# A helical minibinder against a Phytophthora gamma-glutamylcyclotransferase family protein

The target was a gamma-glutamylcyclotransferase family protein from Phytophthora, or possibly one domain of it.

Target sequence: MDTYVFVYGTLKRGLINYERYLHPAELAGKAEFVGTGLTACAEFHLVLNPDRSVPCLYRAHTEGYQVPGEVYRVDADALAALDILEAVKDNYYVREEIPVNVVEGELKHQTVNCQAYIMPIREDLLKLERIPNYTALMHKTYRSRTETPNLEVLKCLYGEEVTDAVQSKLNEGMKFDGAWKAVVGA

Starting binder, 66 residues: GITEEEFLEIEKEFVEFIKQYNKEAAEMKKNGESEEAIEELYELYVEMYQEFIKADREILEQLKKQ

Backbone model:
């Protein structure tokens, strides 16, 4: 594991995309929670798109602030999975390296260069509500674009044999959680 | 545990602190105040962030138990 990733939204521990993708990456030995942190510089806005309660991070021209989040250490497979997830989700994110001050965990008190998914600034983003953090309360109204996890993302983590077996059980009418548990969690 | 009302109050305090912190930090740098004074303000900012994040995690844990 040789890449740090900073997550500020639905990939944070206990939220939907952590449960769908980042936690499975941890269980596969491809990701590890390092700690909590905040962007080292006050150069971002975090905004909330109200349609599905989707958080977006962009570099602010003025009045930026430091944004809290979580730092993970990931291998190449997990990074590829996250790239697919962020591209499939919105098609607008760019992965950039940003400095993060780690405030809790193994690397506390250190500034770590992390990969983060950042939207290029756009007029529609400037109209959205700025939020200090993407909170659990905000996540209550989050609506995923998909009802089940994306197997192409999970394929990066568990390989084609596993995801083909899961797909076969889905084709037989099994619900995703049951199919996944039958193939991976037994 | 923390209530949603208590969390929302912590959130309001944090939002106000962010606004004041950014103003004060910029003013201190412009006025040439010492690096030590600026770092003390930053450390307070970090402490406020940590309290807010801790409160949010407690809410998340409560919501998951429902």
């Amino acid at each position: 594991m040789d890449t740090y990733v900073f997550v500020y939204g639905t990939l944070k521990r206990g939220l939907i995309n952590y449960e769908r993708y980042l936690h499975p990456a941890e269980l596969a030995g491809k990701a590890e929670f390092v700690g909590t942190g905040l962007t080292a510089c006050a150069e971002f806005h975090l905004v909330l798109n109200p349609d599905r309660s989707v958080p977006c991070l962009y570099r602010a021209h003025t009045e930026g602030y430091q944004v809290p989040g979580e730092v993970y250490r990931v291998d190449a497979d997990a990074l590829a999975a996250l790239d697919i997830l962020e591209a499939v989700k919105d098609n607008y994110y760019v992965r950039e390296e940003i400095p993060v001050n780690v405030v809790e965990g193994e690397l506390k008190h250190q500034t770590v260069n992390c990969q983060a998914y950042i939207m290029p600034i756009r007029e529609d983003l400037l109209k959205l509500e700025r939020i200090p953090n993407y909170t659990a309360l905000m996540h209550k109204t989050y609506r995923s674009r998909t009802e089940t996890p994306n197997l192409e993302v999970l394929k990066c983590l568990y390989g084609e044999e596993v995801t083909d077996a899961v797909q076969s059980k889905l084709n037989e009418g099994m619900k995703f959680d049951g199919a996944w548990k039958a193939v991976v969690g037994a | 545990g923390i209530t949603e009302e208590e969390f929302l109050e912590i959130e309001k305090e944090f939002v106000e602190f962010i606004k004041q912190y950014n103003k004060e930090a910029a003013e201190m740098k412009k006025n040439g105040e010492s690096e030590e004074a600026i770092e003390e303000l930053y450390e307070l900012y970090v402490e406020m962030y940590q309290e807010f994040i801790k409160a949010d995690r407690e809410i998340l844990e409560q919501l998951k138990k429902q």

The site on the target took in a loop-and-helix segment from P132 to K140, the R13–L15 loop with nearby E19, and a set of strands bearing T36, L38, P68 and N101–E104, beside the G64–Q66 loop. The binder faced it with two helices.

All structures and binding changes here came from a computational model, and none was measured. Each design made one substitution in the template, meaning the best binder up to that point, and was compared with it.

## The strands and the P132–T135 loop

The first design, I53Q, was a probable improvement in predicted binding. On the binder's helix 2, I53 had only grazed target P68 and N133, whereas the glutamine settled against target T36. A longer side chain with a polar tip may have suited that threonine and its surroundings better than a branched hydrocarbon did. I53Q was carried forward as the template.

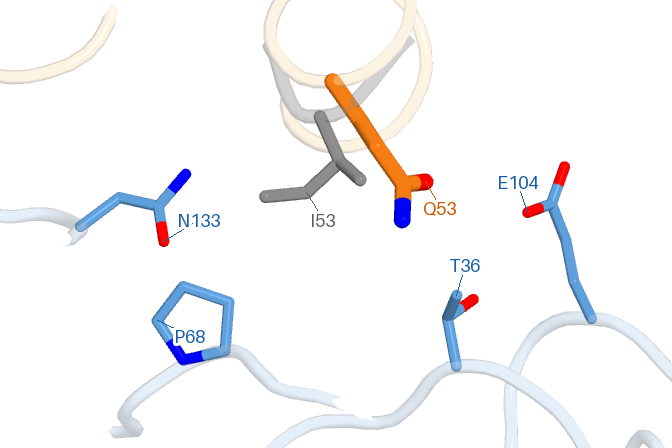
I53Q near target T36, P68, E104 and N133, with the old side chain in gray, the new one in orange and target residues in blue. These views use one predicted model apiece and draw its polar contacts as dashes; the discussion ignores those that don't recur across predictions.

The E11H variant was predicted to bind more weakly than the template. E11, on helix 1, had lain at the fringe of target P132, T135 and M138. The histidine hydrogen-bonded to target N133 and packed on T135, but binder F14 and I18 lost their hold on target P132. The new bond may have come at the expense of how helix 1 was seated.

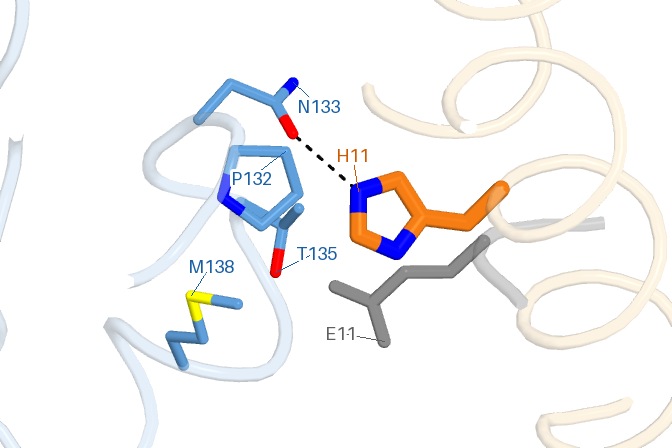
E11H beside target P132, N133, T135 and M138.

With Y45F applied, modelled binding was essentially maintained. On helix 2, Y45 had packed on target L38 and Q66 and hydrogen-bonded to the Q66 backbone. Phenylalanine gave up Q66 but kept L38 and reached target V103, while other contacts rearranged around it. The hydroxyl therefore seemed dispensable, and the template kept its tyrosine.

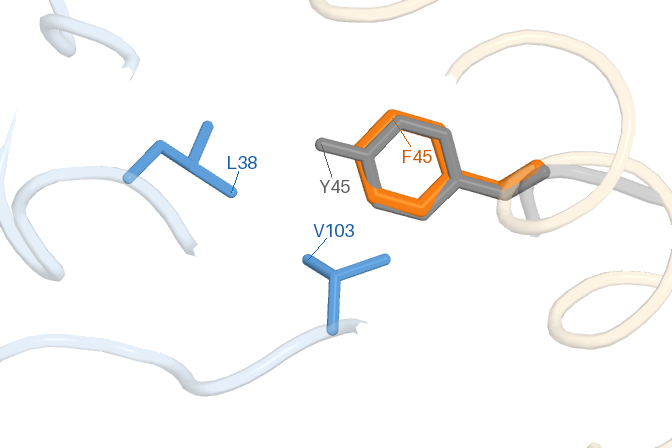
Y45F with target L38 and V103, the old binder laid onto the new pose.

E11R brought a probable impairment in the model. Like the glutamate, the arginine only brushed target P132, T135 and M138, now with I131 as well, so the contacts did not explain the loss. Both replacements at this position removed a negative charge and added bulk, and either might have mattered.

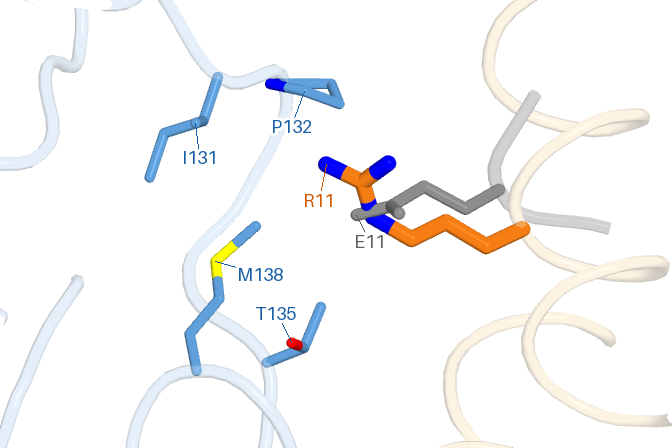
E11R near target I131, P132, T135 and M138.

The F52Q variant came out as a far weaker binder in the prediction. The F52 ring on helix 2 had lain against target N133 and T135. Glutamine offered a hydrogen bond to N133 in place of that packing, and neighboring binder Q53 left target T36. Although these target residues were polar, they appeared to be better served by a broad, flat ring covering them.

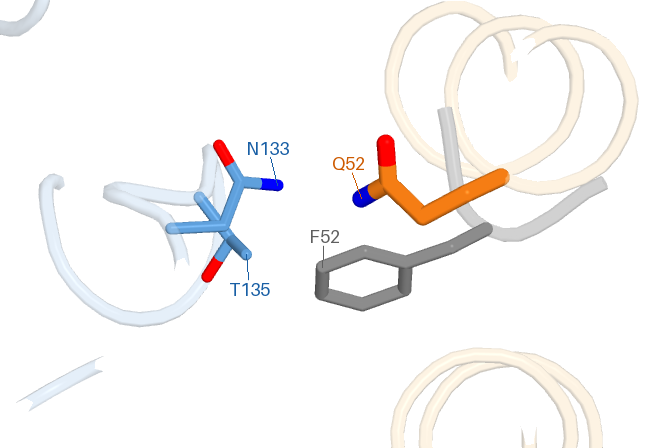
F52Q against target N133 and T135.

With Y21E, binding was predicted to be reduced. Tyrosine and glutamate at this helix 1 position both made only marginal contact with target Q66. However, binder Y45 lost its packing and hydrogen bond there, and binder I18 came off target P132. The tyrosine may have acted indirectly, by supporting the side chains that met the target.

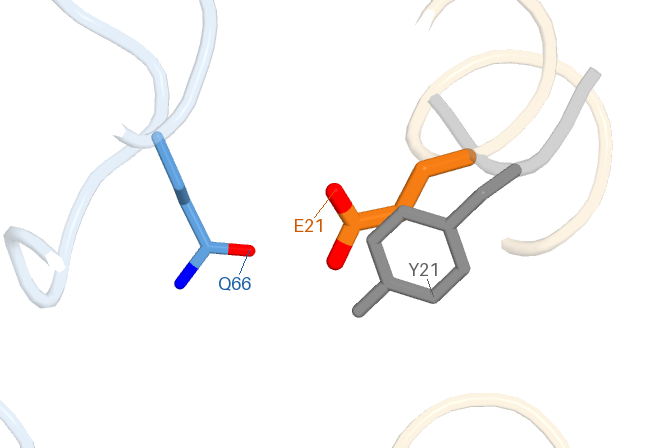
Y21E near target Q66.

Q50N was a probable impairment of computed binding. Q50, on helix 2, had hydrogen-bonded to the backbone of target V103. Asparagine, one methylene shorter, bonded to and packed on target E104 instead, and binder F52 lost target T135, among other losses. Glutamine's reach to the strand backbone probably helped hold the helix in register.

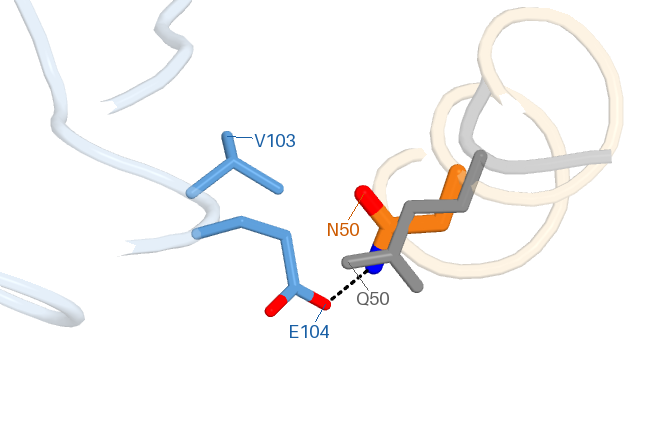
Q50N beside target V103 and E104.

## Helix 2, from the G14 loop to the strands

The L60A variant was modelled as a much weaker binder than the template. L60 had bridged two parts of the target, packing on G14 and L15 on one side and A136 on the other. Alanine retained only a light touch on A136. Glycine and alanine leave room for a partner's side chain, and a methyl group was presumably too small to fill it.

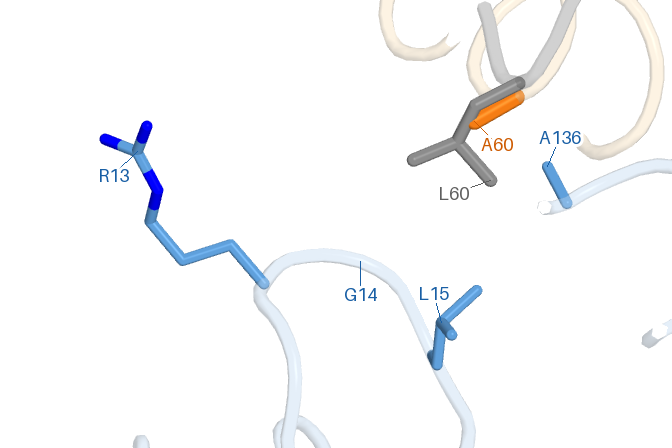
L60A among target R13, G14, L15 and A136.

With Q53F applied, predicted binding fell. The ring packed on target T36 just as glutamine had, and binder R57 gained contacts with target R13, but binder I18 and Y45 lost theirs with target P132 and Q66, respectively. With the target's acidic E70 and E104 nearby, a large and wholly nonpolar group may have been a poor match.

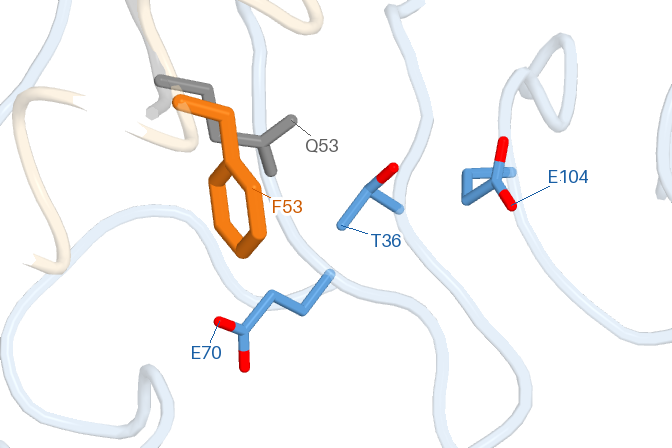
Q53F near target T36, E70 and E104.

D56N gave a large probable impairment in the model. D56 had packed on target T135 and hydrogen-bonded to the backbone of A136, at the start of a target helix. Carboxylates are well suited to capping the exposed backbone NH groups at such places. The neutral asparagine scarcely reached A136, and the whole binder shifted, with its E4, F7 and F14 losing contacts. The aspartate thus looked like an anchor for the pose.

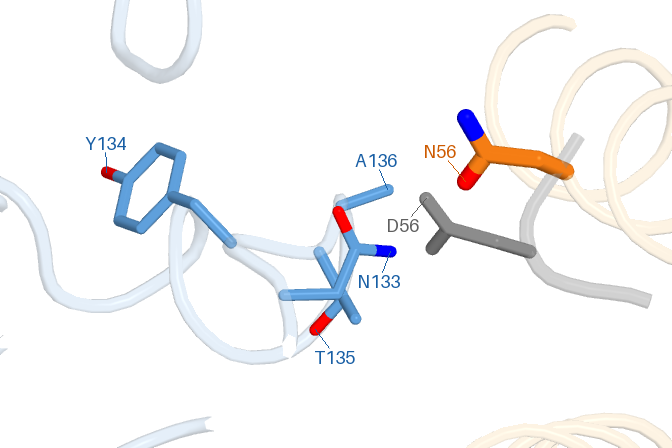
D56N beside target N133, Y134, T135 and A136.

The K64E variant was expected to bind less well than the template. Near the end of helix 2, K64 had formed a salt bridge with target E19, packed on target G14 and hydrogen-bonded to its backbone. Glutamate kept only a glancing contact with G14. It could not donate that hydrogen bond, and it would probably have been repelled by E19.

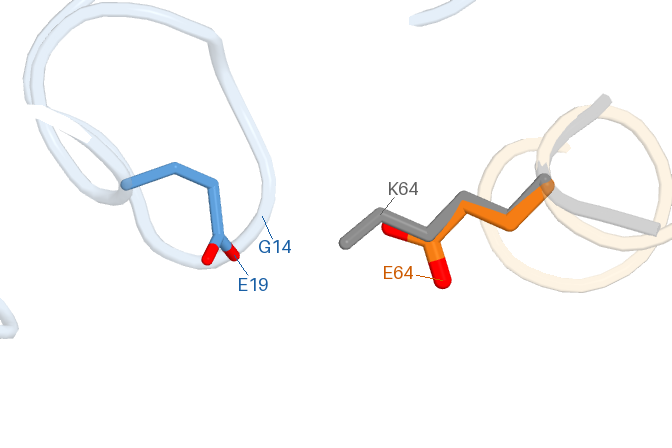
K64E with target G14 and E19.

With Y45T, modelled binding was reduced. The short threonine made no steady contact with the target, giving up both L38 and Q66, and new bonds from binder Y49 to the target backbone did not make up for it. Since phenylalanine had been tolerated here, the ring's reach and hydrophobic surface were probably what counted.

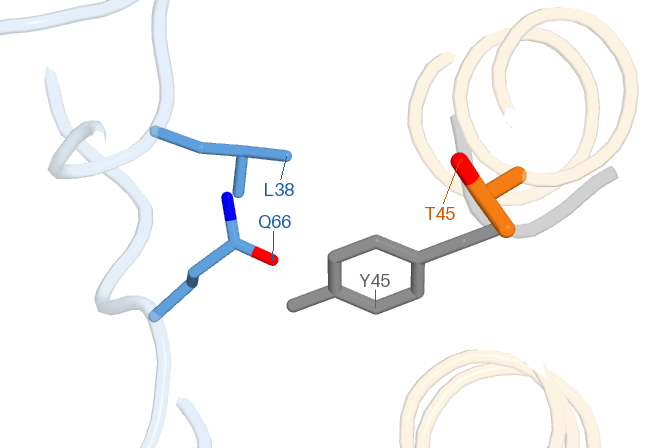
Y45T near target L38 and Q66.

Q53H was a probable improvement in computed binding. Histidine kept the packing on target T36, while binder F52 gained target P132 and binder R57 hydrogen-bonded to the backbone of target R13. That bond had also appeared with phenylalanine, so it was unlikely to be the whole explanation. The series suggested a preference for a polar side chain here, with a compact polar ring doing best. The template now carried H53.

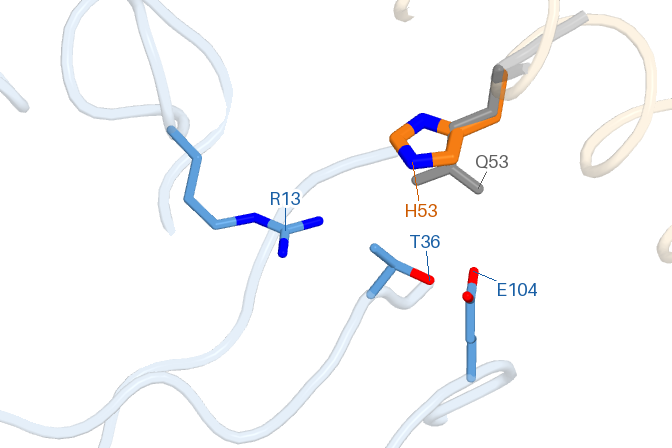
Q53H with target R13, T36 and E104.

## The rim of the interface

The binder's E13R variant was no different from the template in predicted binding, or nearly so. Neither side chain at this helix 1 position held a steady contact with the target, which probably explained why even a charge reversal mattered so little. The template kept E13.

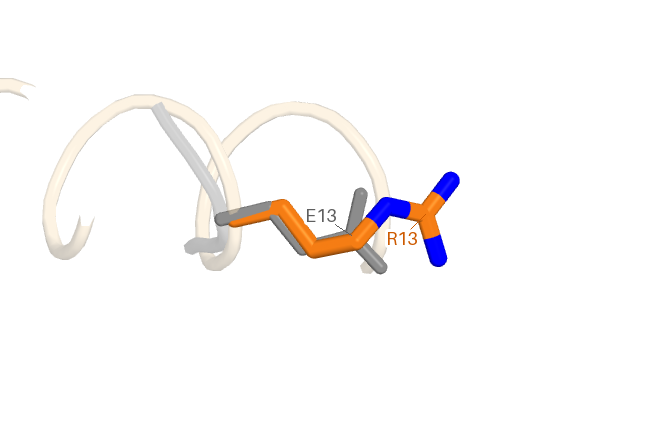
E13R on the binder, with no target residue close enough to be drawn.

With L63K applied, computed binding was greatly reduced. Late in helix 2, L63 had packed on target A136 and K140, whereas the lysine found no stable partner. The substitution removed a hydrophobic contact and introduced a positive charge where target K140 might repel it, and both effects plausibly contributed.

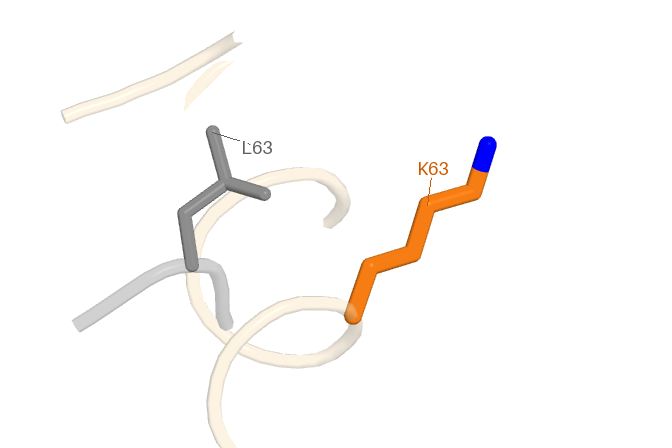
L63K with the old binder laid onto the new pose and no target residue close enough to be drawn.

L8M was a probable impairment according to the model. L8, early in helix 1, had packed on target L137, which methionine only skimmed. Contacts from binder I18, N22 and F52 were lost as well. Both side chains were hydrophobic, so the branched, less flexible shape of leucine was likely the better fit.

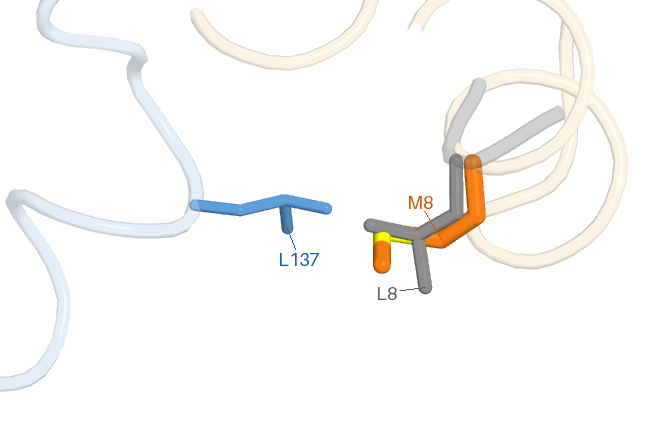
L8M beside target L137.

The Y42N variant was predicted to be a far weaker binder. From the early part of helix 2, Y42 had hydrogen-bonded to target N101. Asparagine lost that bond and merely brushed target V103 and H109, while binder F14, I18 and N22 lost contacts on helix 1. Tyrosine's length and bulk may have steadied this end of the interface, though the design could not separate the ring's role from the hydroxyl's.

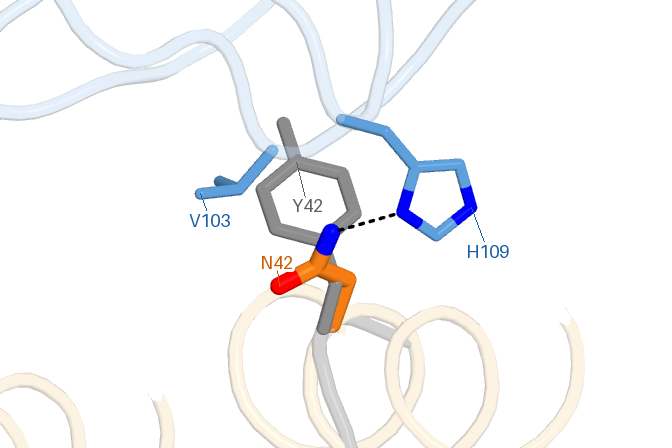
Y42N near target V103 and H109, the old binder laid onto the new pose.

With I18H, predicted binding was enhanced. On helix 1, histidine packed on the same target residues as isoleucine had, Y65 and P132. A flat ring might have fitted better against tyrosine and proline, but the contacts did not account for the gain, since binder N22, Y45 and Y49 all gave up interactions. I18H was kept.

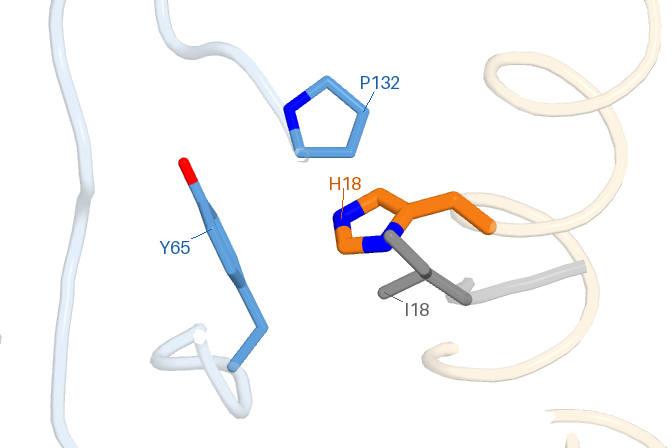
I18H with target Y65 and P132.

## The assembled interface

The best design overall was I18H/I53H, which reached H53 by way of glutamine. It was predicted to bind far better than the starting binder, and its interface was modelled with confidence. H53 no longer showed a firm target contact in that model, so its benefit may have been partly indirect.

Final binder: GITEEEFLEIEKEFVEFHKQYNKEAAEMKKNGESEEAIEELYELYVEMYQEFHKADREILEQLKKQ

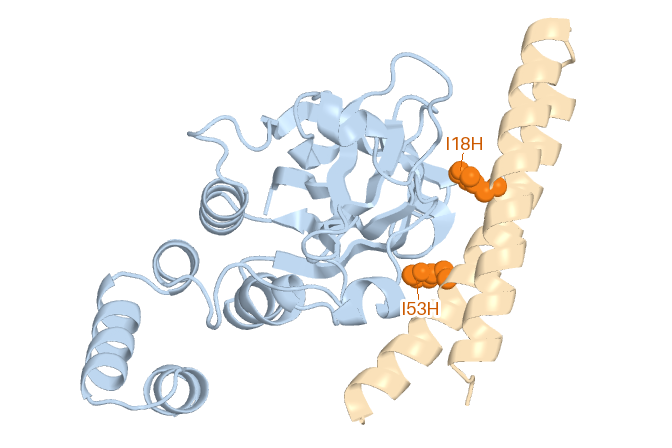
The whole final complex, with the target in pale blue, the binder in pale orange and the side chains that differ from the start as orange spheres.

## What the target wanted

The predictions favored a helix 2 anchored on the target's N133–K140 segment. That meant an aromatic ring at binder position 52 over target N133 and T135, an aspartate at 56 for the A136 backbone, and leucines at 60 and 63 flanking A136. A lysine at 64 suited target G14 and E19.

Along the strands, the model favored side chains with reach: tyrosine at binder position 42 for target N101, either aromatic tried at 45 for L38, and glutamine at 50 for the V103 backbone. Position 53 did best with a polar residue, especially histidine. On helix 1, the preferences were leucine at 8 against target L137 and histidine at 18 against Y65 and P132. E11 and Y21 were worth keeping despite their light contacts, while binder position 13 tolerated a charge reversal.

The predictions argued against shortening the side chains at binder positions 42, 45, 50 and 60, neutralizing D56, or placing a like charge opposite target E19 or K140. They also gave little reward for a new hydrogen bond when it displaced existing packing.